Researcher: The binder covers a largely helical surface of a TetR/AcrR family transcriptional regulator from Levilactobacillus, where charged side chains surround hydrophobic patches.

The target is: MAEDKIIAAFLDLLAEQPYAKLNVRTIMSHAELTRTVFYEYFDNKDDLARVTLSTLLEGVILRASKVFTPNRTMNTATTLASLQVLRDHRHEIRLLFAVQQGEVHLRAEFQQQVANLIRAQVQQYWPQTPARKVDYFAQLFASSMITTILWFFQHEDATEAEVVAAIDTCVFQGMSGLLTQS

The starting design, a 63-residue minibinder, is: MSERQRRRLRLYLRLALQYARQLRRHHHHHHHRHGDGEDRQARRWFEFFLKRAARLLDRDRRQ

Backbone model:
């Protein structure tokens, strides 16, 4: 309950001012909670920012381990569900993806999380693929997904189905040549 | 523990395990050089998600 109030206050303030100008005192005043309560949940505002994005995108992160099939195709249902979450939280995700200060780089951190989950899935389905190619595949796919998400946010008339088809055709099909048949 | 809290716990543990798996694979190679940055990043994320899981469990115990 208090954790969710702190996250909501953080997002409200982030919509109005740059991340650099936010501090624990201001966030907790907006949440109508004491500063002591903050430190029960978070070490600092960077920790809060990371938890905020992870909480918002937990469904997308969990589904990233299921985006492919063993038949070297995209899992349409899983990918559609993730795109719906992204659309539902477009405003907040845009704000969070702009958080880049000091050691905190939320967009890059999310990209790395996706890459790690893609690597694990590729290793599971295509275990004969050399590690070097798996690494390149995971990095390129994750980078392509960030580009796709940002494009999707800029084109409000694009449908989830259209985007899934584009990922399959333009990204996965081209990259699948890196994969060794199991 | 609420359904939301269980989902968050599952998320944190799954991500921690993924990074633990990555660290184990690097250990088997025995090279010690080109992976230092990747190992450091993976350890940081492993610790981050374990810490999140521990905090969630600690809050539940106090309720």
């Amino acid at each position: 309950m208090a954790e969710d109030k702190i996250i909501a206050a953080f997002l409200d303030l982030l919509a109005e001012q740059p991340y650099a100008k936010l501090n624990v005192r201001t966030i907790m005043s907006h949440a109508e909670l004491t500063r002591t309560v903050f430190y029960e949940y978070f070490d600092n505002k960077d920790d809060l920012a990371r938890v905020t994005l992870s909480t918002l995108l937990e469904g997308v992160i969990l589904r990233a381990s299921k985006v492919f099939t063993p038949n070297r195709t995209m899992n349409t249902a899983t990918t559609l569900a993730s795109l719906q979450v992204l659309r539902d939280h477009r405003h907040e995700i845009r704000l969070l993806f702009a958080v880049q200060q000091g050691e905190v780089h939320l967009r890059a951190e999310f990209q790395q999380q996706v890459a790690n989950l893609i690597r694990a899935q590729v290793q599971q389905y295509w275990p004969q693929t050399p590690a070097r190619k798996v690494d390149y595949f995971a990095q390129l796919f994750a980078s392509s997904m960030i580009t796709t998400i940002l494009w999707f946010f800029q084109h409000e008339d694009a449908t989830e189905a259209e985007v899934v088809a584009a990922i399959d055709t333009c990204v996965f099909q081209g990259m699948s040549g890196l994969l060794t048949q199991s | 523990m609420s359904e939301r809290q269980r989902r968050r716990l599952r998320l944190y543990l799954r991500l921690a395990l993924q990074y633990a798996r990555q660290l184990r694979r690097h250990h088997h190679h025995h090279h010690h050089r080109h992976g230092d940055g990747e190992d450091r990043q993976a350890r940081r994320w492993f610790e981050f998600f374990l810490k999140r899981a521990a905090r969630l469990l600690d809050r539940d115990r106090r309720q």

Modeller: All structures and outcomes here are computed predictions, not measurements. The binder's first helix lies along target Glu58, Ile61, Leu62 and Leu117, while its second runs from target Gln112 to Tyr41.

Researcher: What does R59K do, near the end of the second helix?

Modeller: Predicted binding is about the same. Arginine hydrogen-bonds to target Tyr41 and rests against it. Lysine still touches the ring and trades the hydrogen bond for a salt bridge to target Glu40, apparently an even exchange.

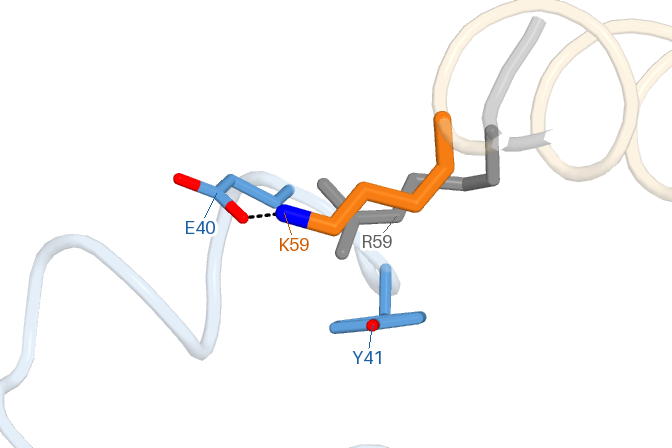
R59K near target Glu40 and Tyr41, with the old side chain gray, the new one orange and target residues blue. Here and below, any dashes link polar atoms that lie close in one sampled model; the text follows the consensus of the predictions, so the two can differ.

Researcher: And R55K, a turn earlier?

Modeller: Predicted affinity holds level. Arginine reaches target Tyr41, Phe42, Asp43 and Asp47, whereas lysine keeps only the Asp43 salt bridge. The contacts don't explain why that costs so little.

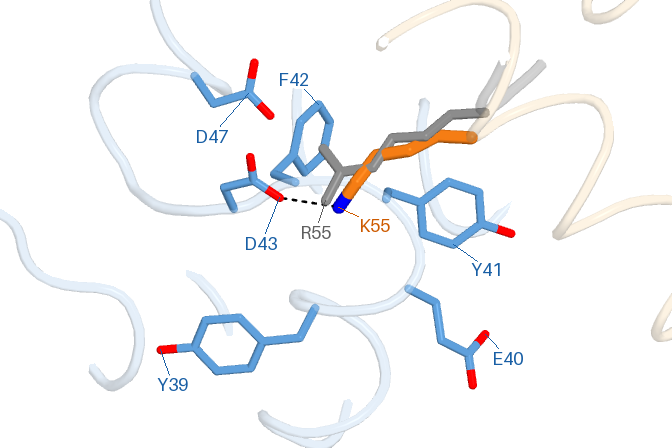
R55K beside target Tyr41, Phe42, Asp43 and Asp47.

Researcher: What about Q41Y+R59W, both in the second helix?

Modeller: No real change in binding is expected. Tyrosine touches target Gln112, as glutamine does. Tryptophan preserves the interactions with target Tyr41 and adds Met1, but binder Leu11 and Leu15 lose contact with target Ile61 and Leu117, respectively.

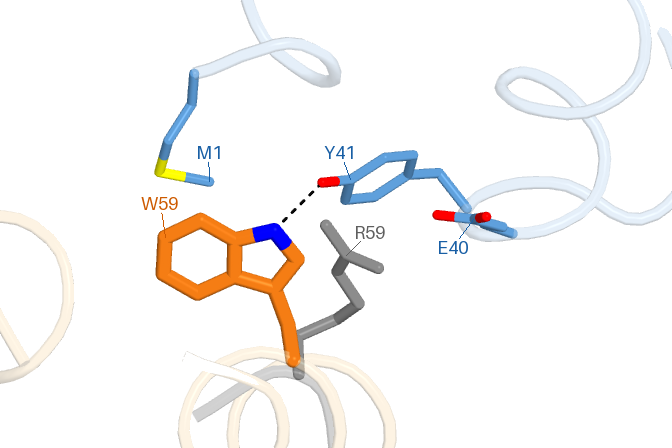
R59W with target Met1, Glu40 and Tyr41.

Researcher: Does Q41S alone make a difference?

Modeller: It is predicted to be neutral. The shorter serine loses touch with target Gln112, suggesting that this contact contributes little.

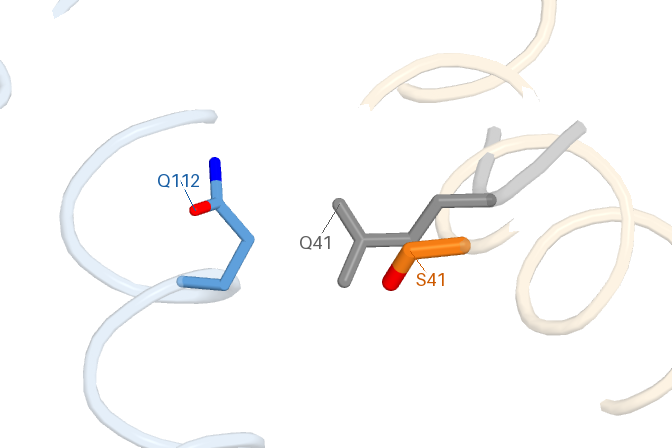
Q41S near target Gln112.

Researcher: How about L15R, in the first helix?

Modeller: Predicted binding is roughly unchanged, though the variant's placement is uncertain. Leucine sits against target Ile61 and Leu117, and I can't say where the charged arginine goes. The starting design remains the running best.

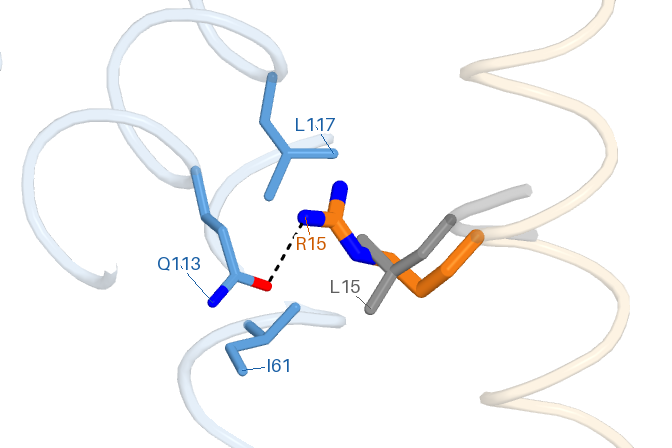
L15R near target Ile61, Gln113 and Leu117.

Researcher: And L11F, a turn earlier?

Modeller: Predicted binding is much stronger. Phenylalanine meets the same target residues as leucine, Glu58, Ile61 and Leu62, so its broader ring probably covers this largely hydrophobic patch more fully. Elsewhere, binder Arg14 gains a hydrogen bond to target Ser65, and binder Arg52 loses its salt bridge to target Asp47. This variant becomes the running best.

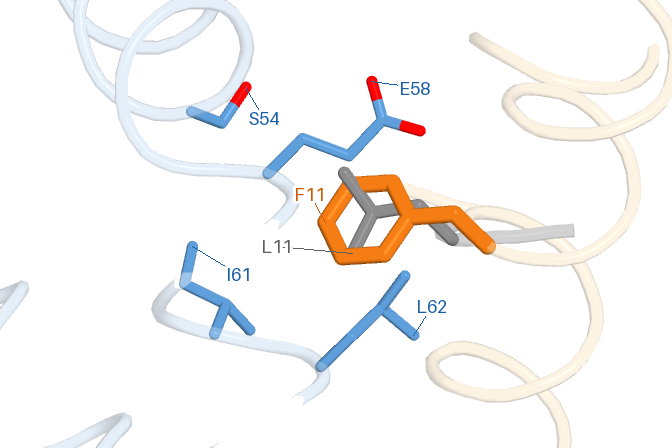
L11F with target Ser54, Glu58, Ile61 and Leu62.

Researcher: What does S2N+R59I do on that background?

Modeller: The pair is expected to help, and both edits carry forward. Position 2, in the opening loop, has no lasting target contact before or after. Isoleucine gives up the salt bridge that Arg59 now makes with target Glu3, but stays against target Tyr41, whose ring suits a nonpolar neighbour. Binder Arg8 also gains a salt bridge to target Asp4. Neither edit can take the credit alone.

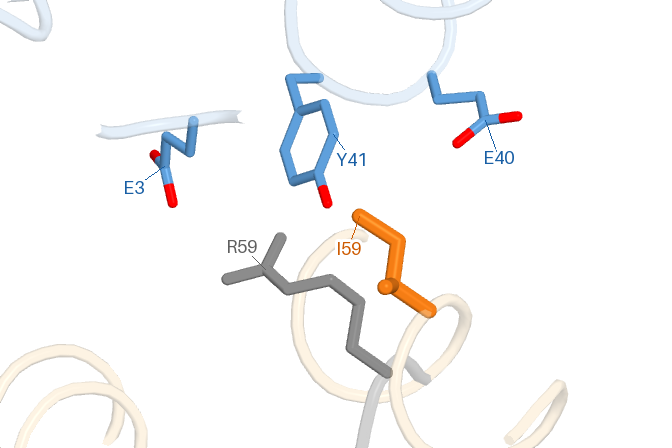
R59I near target Glu3, Glu40 and Tyr41.

Researcher: What happens with F11H+R55W?

Modeller: There is a large predicted loss, and no reliable binding arrangement emerges. Histidine puts a polar ring where phenylalanine covers target Ile61 and Leu62. Tryptophan removes the charge that pairs with target Asp43 and Asp47, which lysine retained. Either edit, or both, could be responsible.

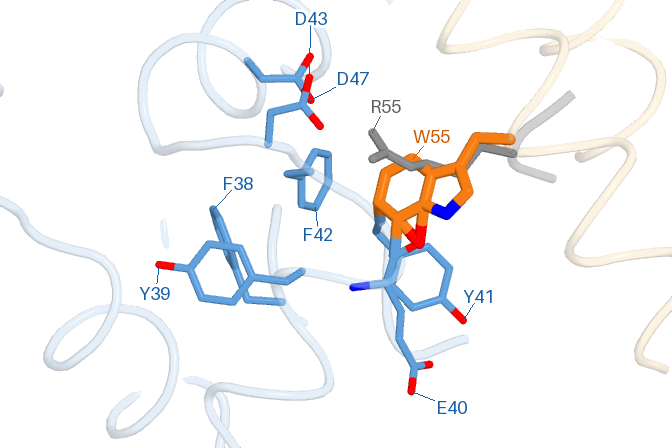
R55W near target Tyr41, Phe42, Asp43 and Asp47.

Researcher: And R8Q, early in the first helix?

Modeller: Predicted affinity hardly moves. Arginine's salt bridges to target Glu3 and Asp4 disappear, and glutamine only grazes target Glu58. Those bridges may be worth little because water competes for the charges.

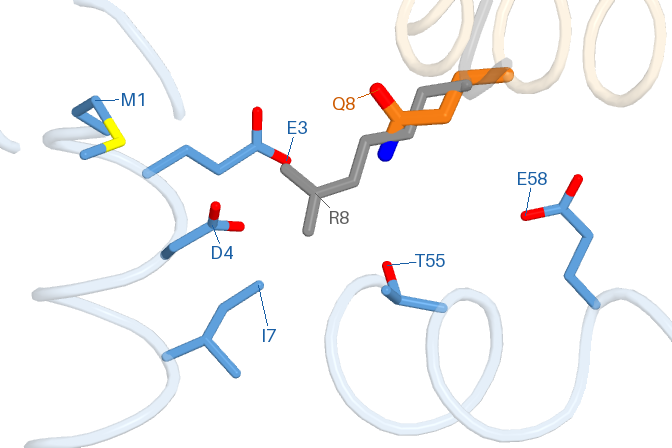
R8Q near target Glu3, Asp4 and Glu58.

Researcher: What about R25V, at that helix's other end?

Modeller: It is expected neither to help nor to hurt. Arginine just brushes target Ala120 and valine just brushes target Gln123, so the position seems peripheral.

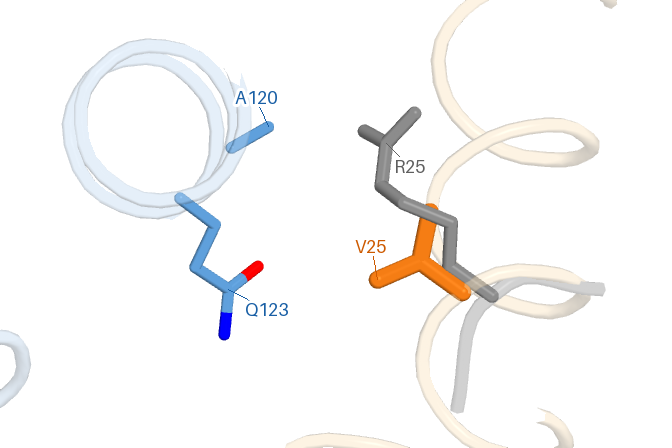
R25V near target Ala120 and Gln123.

Researcher: How does E38L fare, at the start of the second helix?

Modeller: It is predicted to strengthen binding, giving a new running best. Glutamate forms a salt bridge with target Arg119 but lies near the like-charged Asp135. Leucine nestles against target Ala115, Asn116, Arg119 and Gln139, and its backbone hydrogen-bonds to Asn116. Binder Asp39 takes over the salt bridge. The likely benefit is a closer fit with less repulsion.

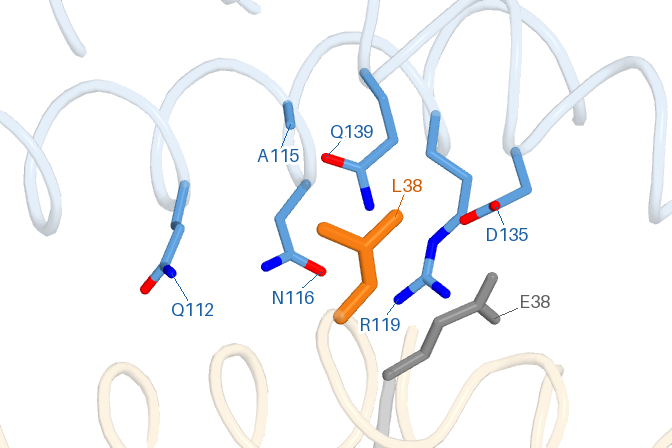
E38L among target Ala115, Asn116, Arg119, Asp135 and Gln139.

Researcher: And A42H, a turn further on?

Modeller: Predicted binding stays about where it is. Alanine skims target Asn116 and Arg119, while histidine touches and hydrogen-bonds to Asn116. Binder Leu38, however, loses its hold on target Ala115 and Asn116, so the changes may cancel.

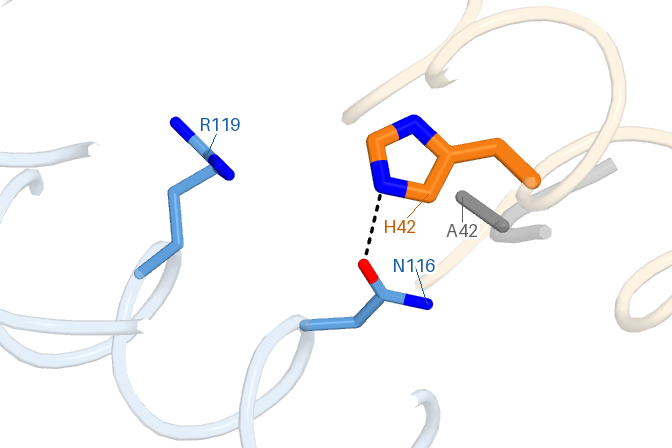
A42H beside target Asn116 and Arg119.

Researcher: What does F49Y+R52H do, midway along that helix?

Modeller: Predicted affinity is higher, and both edits join the running best. Phenylalanine only grazes target Ser54 and Gln113, whereas tyrosine, with its added hydroxyl, lies against Gln113 and hydrogen-bonds to it. Histidine drops arginine's contacts with target Glu3, Tyr41 and Phe42, keeps Val51 and hydrogen-bonds to Asp47. Binder Arg8 and Tyr12 also settle against target Thr55. The helices may sit more snugly, but the edits' shares can't be separated.

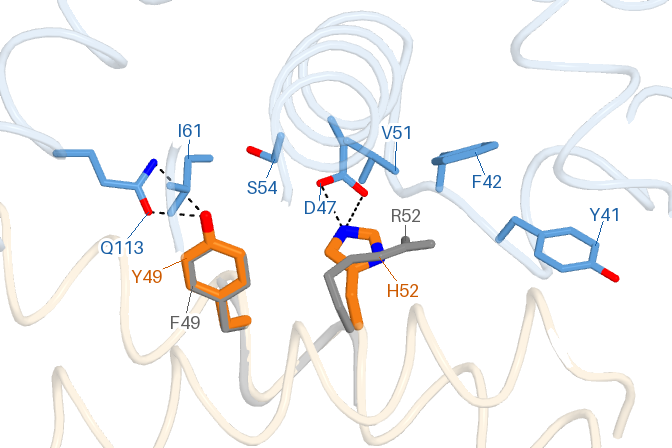
F49Y+R52H with target Asp47, Val51, Ser54 and Gln113.

Researcher: How about F48R+I59L, in the same helix?

Modeller: Predicted binding is far weaker, with no dependable placement on the target. Phe48 rests against target Arg50 and Val51, so arginine there would plausibly bring like charges together and give up a hydrophobic contact. Leucine is a milder change beside target Tyr41, but its effect isn't isolated.

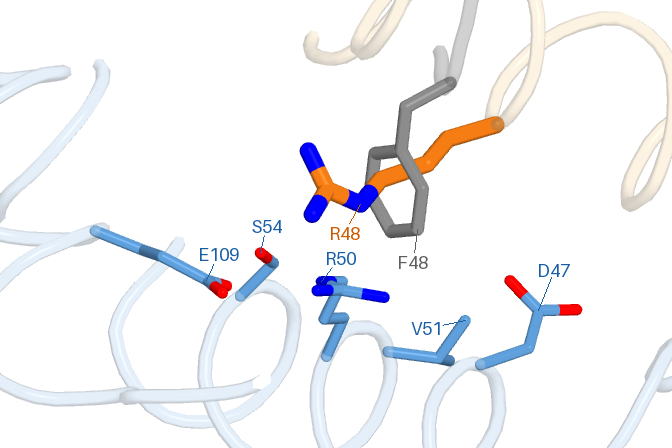
F48R, laid onto the earlier design's pose, near target Asp47, Arg50 and Val51.

Researcher: And Q22E, back in the first helix?

Modeller: No appreciable gain or loss is predicted. Glutamine's hydrogen bond to target Arg119 becomes a salt bridge, and contact with target Ala120 persists. Since binder Asp39 already pairs with that arginine, extra charge may add little.

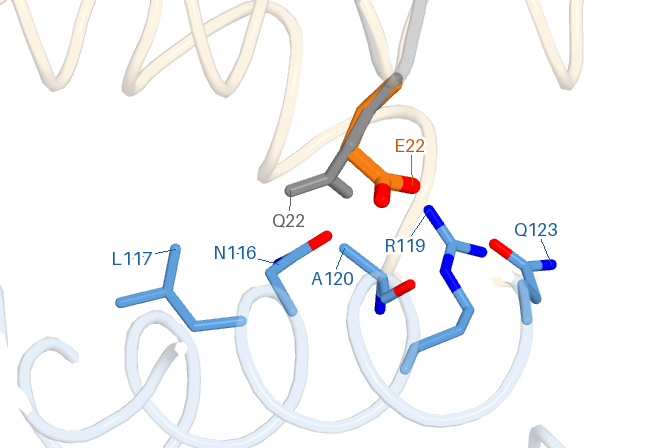
Q22E beside target Arg119 and Ala120.

Researcher: What about Q5E+Q18F, also in that helix?

Modeller: Predicted affinity is essentially unchanged. Position 5 only brushes target Met1 either way. Phenylalanine extends glutamine's contact with target Leu117 to Asn116 and Ala120, but binder Leu15 loses target Leu62 and binder Gln22 loses Ala120, perhaps offsetting the added coverage.

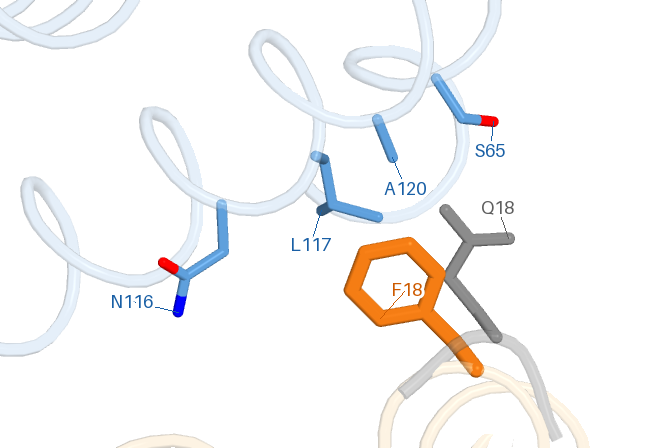
Q18F with target Asn116, Leu117 and Ala120.

Researcher: Which design is best overall?

Modeller: The one carrying S2N+L11F+E38L+F49Y+R52H+R59I. Its predicted binding is much stronger than the starting design's, and its interface is modelled with confidence.

Its sequence is: MNERQRRRLRFYLRLALQYARQLRRHHHHHHHRHGDGLDRQARRWFEFYLKHAARLLDIDRRQ

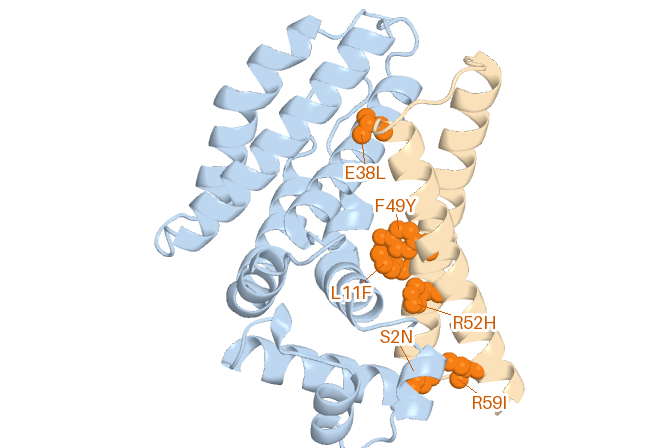
The whole final complex, with the target pale blue, the binder pale orange and side chains that differ from the start as orange spheres.

Researcher: So what does this target want from a binder?

Modeller: The predictions most clearly favor a large hydrophobic ring at binder position 11, over target Ile61 and Leu62, and a nonpolar leucine at 38, against target Ala115 and Asn116, with binder Asp39 serving target Arg119. They also favor hydrogen-bonding rings at 49 and 52, facing target Gln113 and Asp47, and isoleucine at 59 by target Tyr41 together with binder Asn2, though each is supported only as part of a pair.

They lean toward keeping phenylalanine at 48 and a positive charge at 55, near target Asp43 and Asp47. Leucine at 15 is the safer choice, since arginine leaves the pose in doubt. The things to avoid are a negative charge near target Asp135 and, on evidence from paired edits only, a polar ring at 11, tryptophan at 55 and a positive charge facing target Arg50. Extra contacts that come at a neighbour's expense bring no predicted gain.